# Reading a Binder Interface on the RPAP2 Homolog

The target is the RNA polymerase II subunit B1 CTD phosphatase RPAP2 homolog from Microchiroptera, possibly just one domain of it. RPAP2 removes phosphate groups from the tail of RNA polymerase II's largest subunit.

Target sequence: MAESARLPSTRQKSRDSRASRKAAGTKQTSTLKQEDASKRKAELEEIVRRKIKFERKALHIVEQLLEENITEEFLKECGKFITPAHYSDVVDERSIIKLCGYPLCHNKLGIVPKQKYKISTKTNKVYDITERKCFCSNFCYKASKFFEAQIPKSPVWVREEERHPDFQLLQEGQRYG

The binder is a 73-residue miniprotein.

Starting binder sequence: SEARKQRLTNLFQRAVNVWLEQGELTAAEAQELERMFLEQIKQYGPEYYANGRAMMRDILREFQERKAAAAQQ

Folding the sequences together gives this model.
């Protein structure tokens, strides 16, 4: 509980003639400080505008990835402009509308199991099966995790076009190298 | 936040339609779910988005439980 005590007295008794020079120097320093502050404010406003722009784009992509006719090329493009958290939202929302969580899959989900955890009596470990339930098959689960792992964790609004990943997608029946 | 509200509403409408097509809801149950959704989104306002997906699943679960209880009588 730090009560930030302001200085109790604001009265200054000094009548230093350097106050005039300090005032003049302070005036020049204050002018330069205001110009620097204005430049910094403009830079911050640009960052905020960019952040808002890319956040809106990411949310739009989440909506688009709830469709049934997602191509490989489109999914790879989307990965450039979302985070793993956005992708996790796609998987979850697809399961709510009874689609397999993997965007390239056309299968519908049946009744989703209520259990969140499973206990193995052989290992005495608790397994979280919540995420696997969002997929129609082990392949779709693995393929989705494989794609998700390639998505950069950095904020979407700081990414540079030259540094986007070359996304790879698992193919069913493909030999895993 | 208006974009997020619209996005959640669109998801809810799609979910209800899918649940109707799969036989998980009757038309009367869908109307009741829509009333419950609108009441909750009005009550919670902009902060609703973090929990909206979970709420949709909870509402469906509540109706499933009500149906099961009614069938036992």

The target site is mostly helical and mixes two kinds of surface. Acidic residues (Glu63, Glu67, Asp89, Asp92, Glu93) lie near apolar ones (Leu59, Leu66, Ile96, Ile97), with Lys98 adding a positive charge at one side. The binder meets it with helix 1 and helix 3. On helix 1, Arg7, Leu11, Arg14, Val18, Trp19 and Gln22 make contact; on helix 3, Arg53 and Arg57 reach acidic residues. In the loop after helix 1, Glu24 pairs with Lys98.

Every structure and every binding verdict here is a computer prediction, and no experiment stands behind them.

## Along helix 1

Can the middle of helix 1 do without a charge? The first mutant is Arg14Val/Ala15Ser. In the parent sequence, the binder's Arg14 forms a salt bridge with target Glu67, hydrogen-bonds to the backbone of Leu66, and packs against Leu66 and Ile97. Its neighbor Ala15 only grazes Ile96 and Ile97.

Result: the mutant is a far poorer predicted binder, so the parent sequence stays. The binder is no longer placed with confidence, and no new contacts can be read. A likely reason is that valine cannot replace arginine's charge beside Glu67, though the serine's share is unknown.

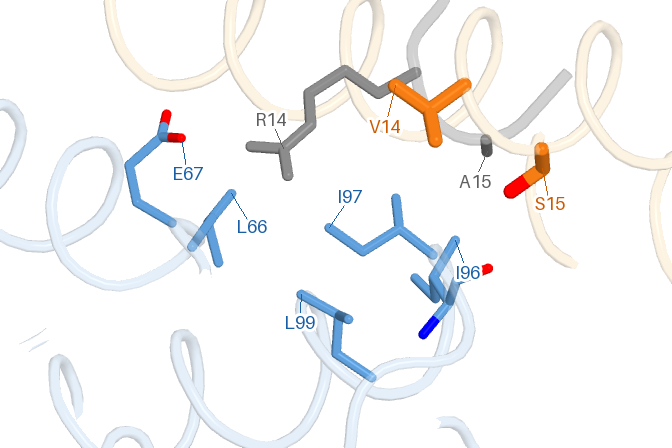
Arg14Val/Ala15Ser laid onto the earlier design's pose, with the old side chains gray, the new ones orange, and target residues Leu66, Glu67, Ile96, Ile97 and Leu99 blue. These views use one predicted model apiece and draw its polar contacts as dashes; only those that persist from model to model count as bonds in the text.

What does a longer apolar side chain do near the start of helix 1? The mutation is Ala3Met. The binder's Ala3 has no steady contact with the target.

Result: predicted binding is improved, and Ala3Met joins the parent sequence. Met3 packs against target Arg56 and Leu59. The pose shifts too: the binder's Arg4 gains a salt bridge with Glu55 and Arg7 gains one with Glu63, while Val18 loses its packing on Ile97. Probably the longer side chain simply reaches a surface that alanine cannot.

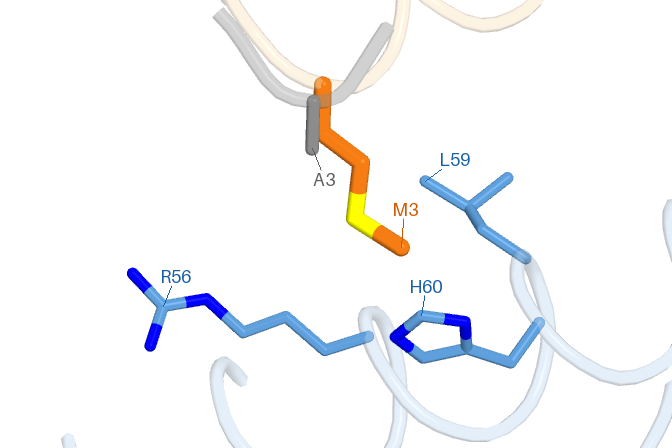
Ala3Met, shown with target residues Arg56, Leu59 and His60.

Are two apolar side chains of similar size interchangeable at position 11? This mutant carries Leu11Met. Leu11 sits on helix 1 and packs against target Glu93.

Result: the mutant ranks far lower, and the parent sequence is kept. The prediction offers no trustworthy pose, so the contacts do not explain the drop. One possibility is that methionine, being longer and unbranched, fills the space differently from leucine.

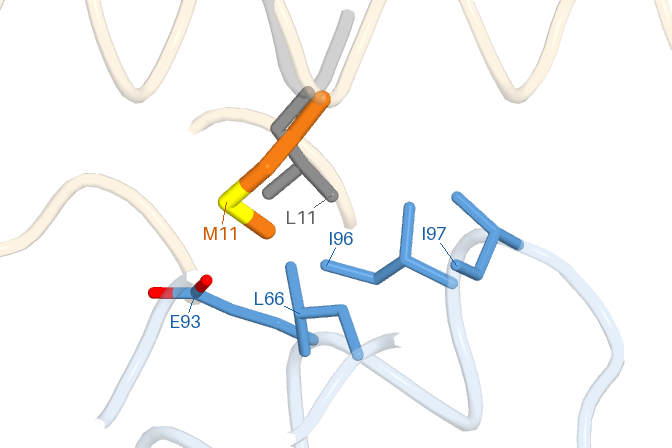
Leu11Met laid onto the earlier design's pose, near target residues Leu66, Glu93, Ile96 and Ile97.

Must position 19 be a large aromatic, or would a small acid serve? The mutation is Trp19Asp. Trp19, toward the end of helix 1, hydrogen-bonds to the backbone of target Ile96 and packs on Lys98.

Result: a large predicted loss, and the mutation is dropped. No reliable pose emerges. Aspartate could in principle attract Lys98, but it is much smaller than tryptophan and lacks its aromatic surface, which may be what matters here.

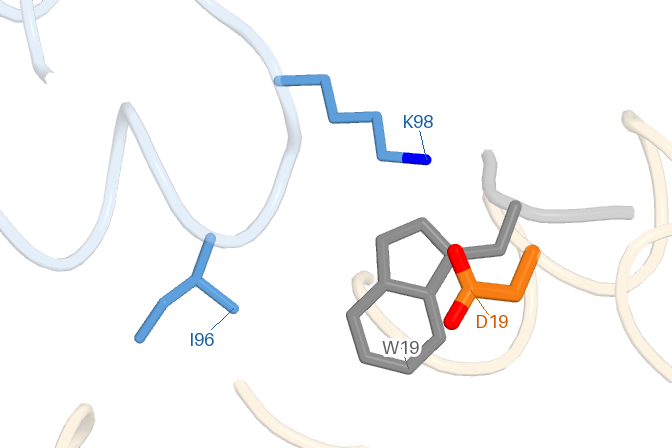
Trp19Asp, with target residues Ile96 and Lys98.

## Helix 3 and the acidic patch

What if both helices change at an arginine? The mutant is Arg14Phe/Arg53Lys. Arg14 still has its salt bridge with target Glu67, its hydrogen bond to the backbone of Leu66 and its packing on Ile97. Arg53, on helix 3, forms salt bridges with Asp89 and Asp92 and packs on Asp89, Glu93 and Ile96.

Result: together the two mutations are expected to hurt badly, and neither is carried forward. Neither new residue can be placed with confidence. Phenylalanine removes a positive charge near Glu67 while lysine keeps one near the acids, so position 14 is the more obvious suspect, but this pair cannot settle it.

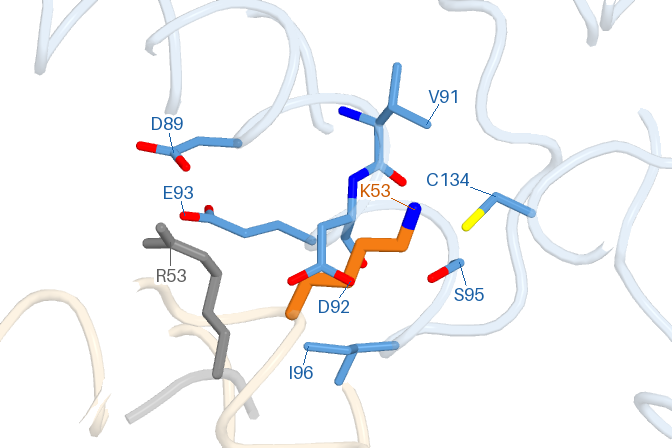
Arg53Lys laid onto the earlier design's pose, with target residues Asp89, Val91, Asp92, Glu93, Ser95, Ile96 and Cys134.

Can helix 3 be adjusted at positions that do not touch the target? This mutant is Gly52Ala/Gln64Glu. Neither Gly52 nor Gln64 has a steady target contact.

Result: the mutant ranks higher and becomes the new parent sequence. Ala52 now packs on target Glu93, while Glu64 still touches nothing. The shifted pose also gives up contacts: Arg4 loses its salt bridge with Glu55 and its packing on Leu59, and Arg7 loses its packing on Val62. Alanine generally suits a helix better than glycine, which may contribute, but the two mutations are not separated.

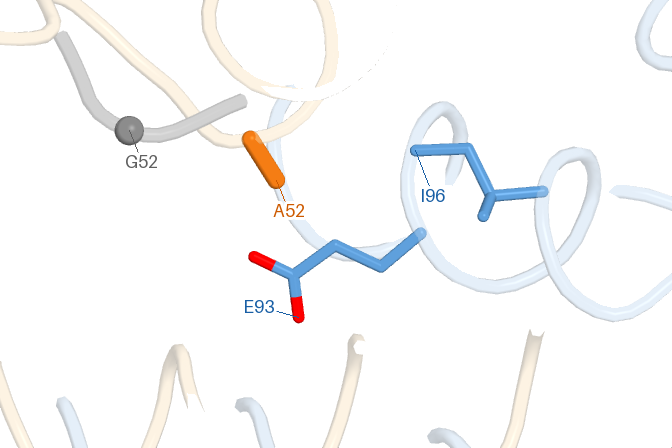
Gly52Ala, with the old binder laid onto the new pose, near target residues Glu93 and Ile96.

If a methyl group fits at position 52, does a larger apolar side chain fit as well? The mutation is Ala52Leu. In the parent sequence, Ala52 packs on target Glu93.

Result: Ala52Leu is a far poorer predicted binder, and alanine stays. The pose shifts and Leu52 has no steady contact with the target. Leucine's extra bulk may not be accommodated where alanine sits.

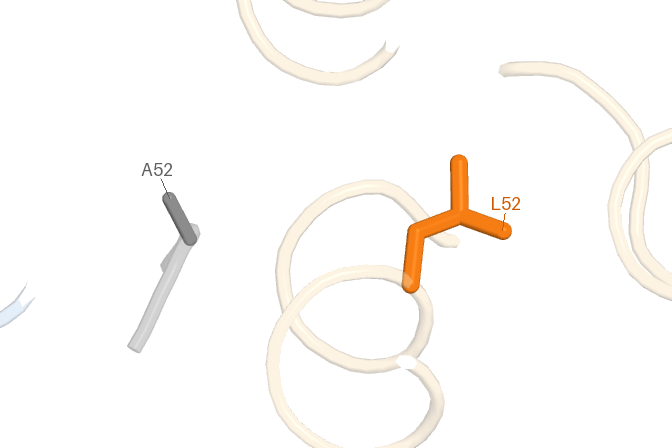
Ala52Leu, with the old binder laid onto the new pose; no target residue is close enough to be drawn.

## Both helices, several positions at once

How much of helix 1's contact face can change together? The mutant is Arg7Tyr/Leu11Gln/Trp19Leu/Gln22Met. Arg7 forms a salt bridge with target Glu93, and Leu11 packs on the same residue. Trp19 hydrogen-bonds to the backbone of Ile96 and packs on Lys98, where Gln22 packs too.

Result: predicted binding is greatly reduced, and the parent sequence is unchanged. With no dependable pose, the four effects cannot be told apart. Losing Arg7's positive charge next to Glu93 is one plausible contributor.

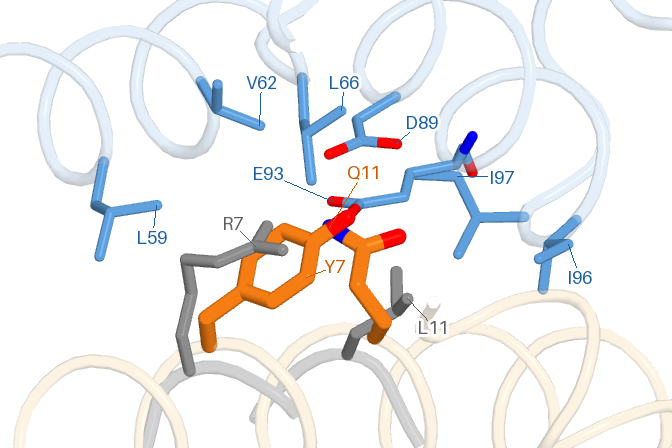
Arg7Tyr/Leu11Gln laid onto the earlier design's pose, near target residues Leu59, Val62, Leu66, Asp89, Glu93, Ile96 and Ile97.

Do residues away from the contact face matter? The mutant is Ala50Lys/Arg61Ile. Ala50 lies in the loop before helix 3 and Arg61 within that helix; neither has a steady target contact.

Result: predicted binding is essentially unchanged, and the mutations are not kept. Lys50 and Ile61 remain without steady contacts. The pose moves a little and the binder's Gln22 gains a hydrogen bond to Lys98, with no predicted benefit. The simplest reading is that neither side chain takes part in the interface.

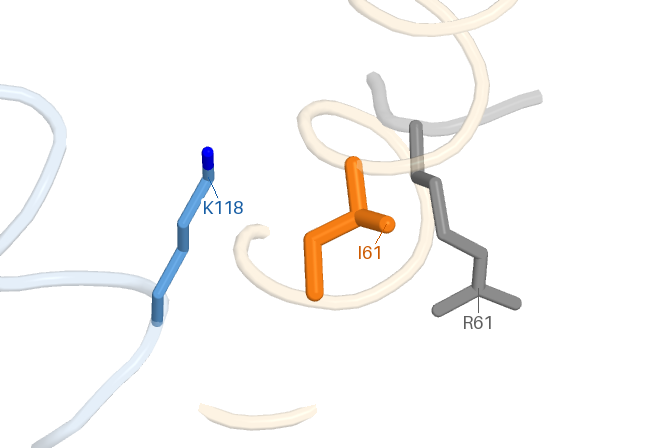
Arg61Ile, with target residue Lys118.

What happens when both contact helices are altered? The mutant is Arg7Ala/Asn10Ala/Trp19Phe/Arg53Pro. Arg7 forms its salt bridge with target Glu93, Asn10 just brushes Glu63, and Trp19 holds the Ile96 backbone and packs on Lys98. Arg53 packs on Asp92 and forms a salt bridge with it.

Result: this is another large predicted loss, and the parent sequence stands. No pose can be trusted. Proline is usually disruptive inside a helix, so Arg53Pro may damage helix 3 as well as remove a charge, but the other three mutations could also contribute.

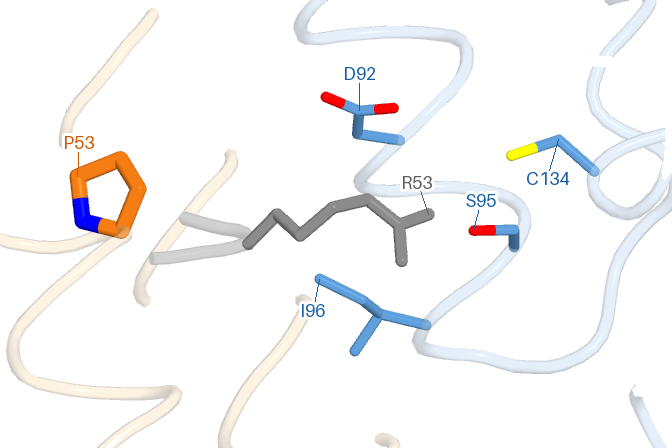
Arg53Pro laid onto the earlier design's pose, near target residues Asp92, Ser95, Ile96 and Cys134.

Would a positive charge at position 11 pair with the acidic patch? The mutant is Leu11Arg/Val18Gln. Leu11 packs on target Glu93, and Val18 packs on Lys98.

Result: the mutant ranks far lower, and both mutations are set aside. Again the binder cannot be placed confidently. Both replace an apolar side chain with a polar or charged one, which may cost more than any attraction between Arg11 and Glu93 repays.

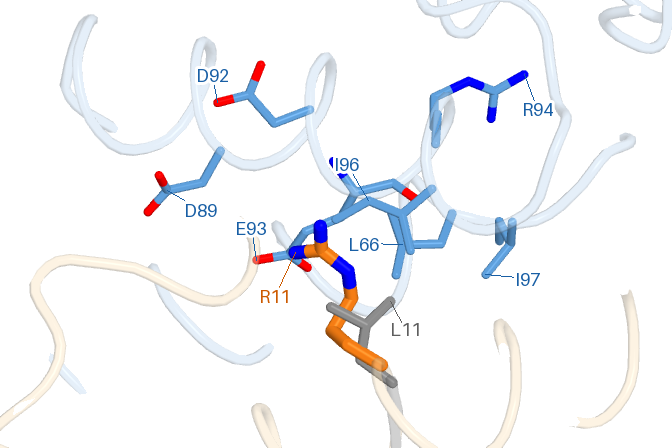
Leu11Arg laid onto the earlier design's pose, with target residues Leu66, Asp89, Asp92, Glu93, Arg94, Ile96 and Ile97.

What does position 14 do when it changes alone? The mutation is Arg14Phe. Arg14 keeps its salt bridge with target Glu67, its hydrogen bond to the Leu66 backbone and its packing on Ile97.

Result: on its own, Arg14Phe is expected to hurt severely, so arginine remains. The pose is not reliable. Phenylalanine offers apolar surface but no charge for Glu67, which is consistent with the loss.

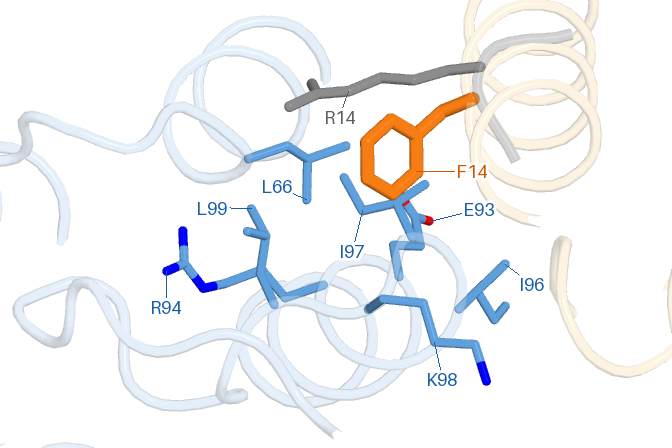
Arg14Phe laid onto the earlier design's pose, near target residues Leu66, Glu93, Arg94, Ile96, Ile97, Lys98 and Leu99.

Can added charge and bulk on helix 1 offset a change on helix 3? The mutant is Asn10Arg/Leu11Arg/Ala15Met/Arg53His. Asn10 grazes target Glu63, Leu11 packs on Glu93, and Ala15 lightly touches Ile96 and Ile97. Arg53 packs on Asp92 and forms a salt bridge with it.

Result: the mutant is a far poorer predicted binder and is not carried forward. No confident arrangement is found, and the blame cannot be divided. Histidine is a shorter and usually weaker positive partner for Asp92 than arginine, one possible factor among four.

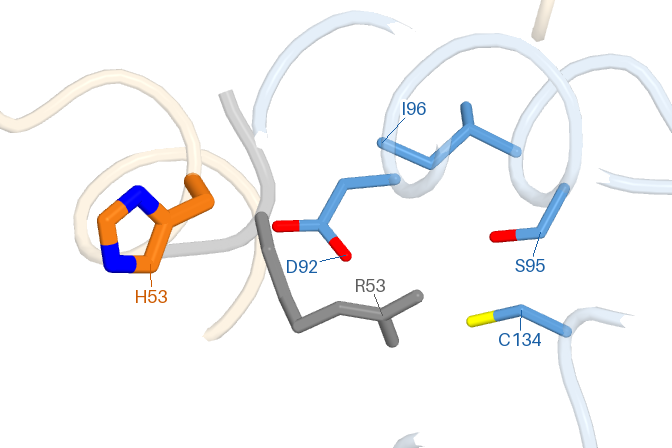
Arg53His laid onto the earlier design's pose, with target residues Asp92, Ser95, Ile96 and Cys134.

## The start of helix 1 and the loop

Does an aromatic suit position 3, alongside changes at quieter sites? The mutant is Met3Phe/Thr9Val/Tyr48His/Ala50Lys. Met3 packs on target Arg56, Leu59 and His60. Thr9, Tyr48 and Ala50 have no steady target contacts.

Result: a large predicted gain, and all four mutations enter the parent sequence. Phe3 packs on Leu59 and His60, without the Arg56 contact, and the other three new residues still touch nothing steadily. The aromatic ring may suit that apolar and aromatic pair, but the contacts do not account for the size of the gain, and no mutation can claim it alone.

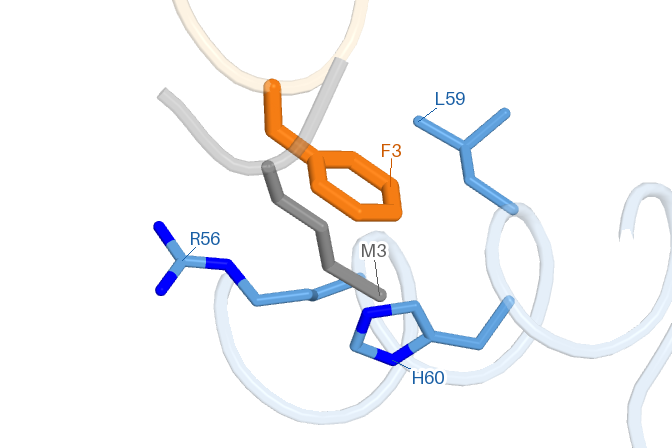
Met3Phe, with target residues Arg56, Leu59 and His60.

## The center of helix 1

Is there room for a bigger side chain at position 15? The mutation is Ala15Leu. Ala15 only skims target Ile96 and Ile97.

Result: Ala15Leu ranks far lower, and alanine is retained. Leu15 does pack on Ile96, yet the pose shifts: Trp19 loses both its hydrogen bond to the Ile96 backbone and its packing on Lys98, and Arg7 loses its salt bridge with Glu63. The added bulk probably pushes the helix away from better contacts.

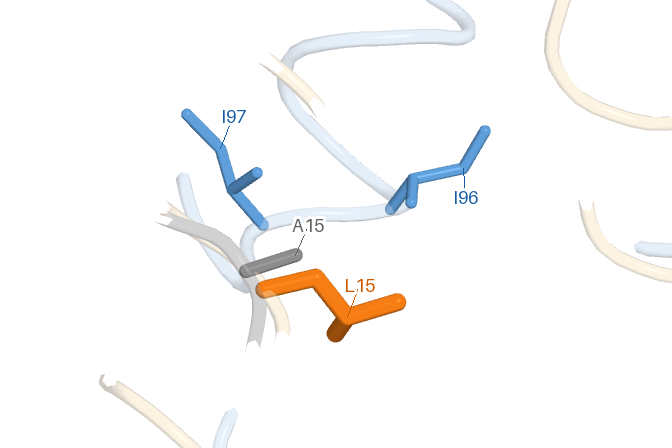
Ala15Leu, with target residues Ile96 and Ile97.

Could changes elsewhere make that leucine acceptable? The mutant is Phe12Ile/Ala15Leu/Arg57Trp/Glu65Tyr. Phe12 barely meets target Ile96, Ala15 lightly touches Ile96 and Ile97, and Arg57 has slight contact with Ile129. Glu65 has no steady contact.

Result: predicted binding is far below that of the parent sequence, which stays as it is. No confident pose is available. Ala15Leu is already harmful alone in the predictions, so its bulk may be enough to explain the loss; the other three remain unjudged.

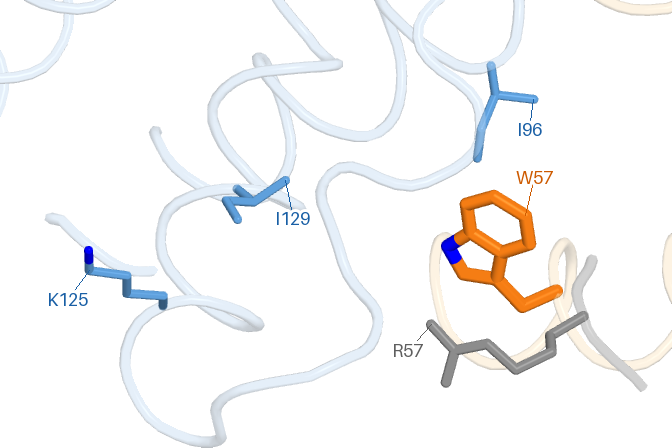
Arg57Trp, near target residues Ile96, Lys125 and Ile129.

## The whole interface

The best design is the parent sequence left after this last mutant. It carries Ala3Phe/Thr9Val/Tyr48His/Ala50Lys/Gly52Ala/Gln64Glu relative to the start and is a far better predicted binder than the starting design.

Final binder sequence: SEFRKQRLVNLFQRAVNVWLEQGELTAAEAQELERMFLEQIKQYGPEHYKNARAMMRDILREFEERKAAAAQQ

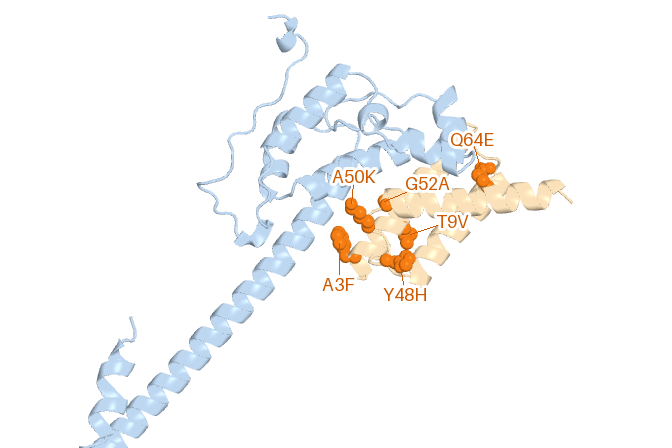
The whole final complex, with the target pale blue, the binder pale orange, and the side chains that differ from the start shown as orange spheres.

What does this target want? The predictions favor a helix 1 that alternates charge with apolar surface. Position 3 favors a side chain long enough to reach Leu59: methionine helps alone, and phenylalanine appears in the stronger group of four. Position 14 favors arginine, which serves Glu67 and the Leu66 backbone; phenylalanine fails there by itself. Position 11 favors leucine, since even methionine is predicted to be much worse. Position 19 favors tryptophan over aspartate, while the verdicts on leucine and phenylalanine are clouded by accompanying mutations.

Small is favored at positions 15 and 52, where leucine alone brings a large predicted loss. Arginines at 7 and 53 match the acidic patch in charge, but their replacements were always tested in company, so their individual importance is likely rather than shown. The same caution covers Val18 and Gln22 beside Lys98.

Avoid, then, removing the charge at 14, adding bulk at 15 or 52, and assuming that a new contact means a better binder. Ala15Leu gains one and still ranks far lower.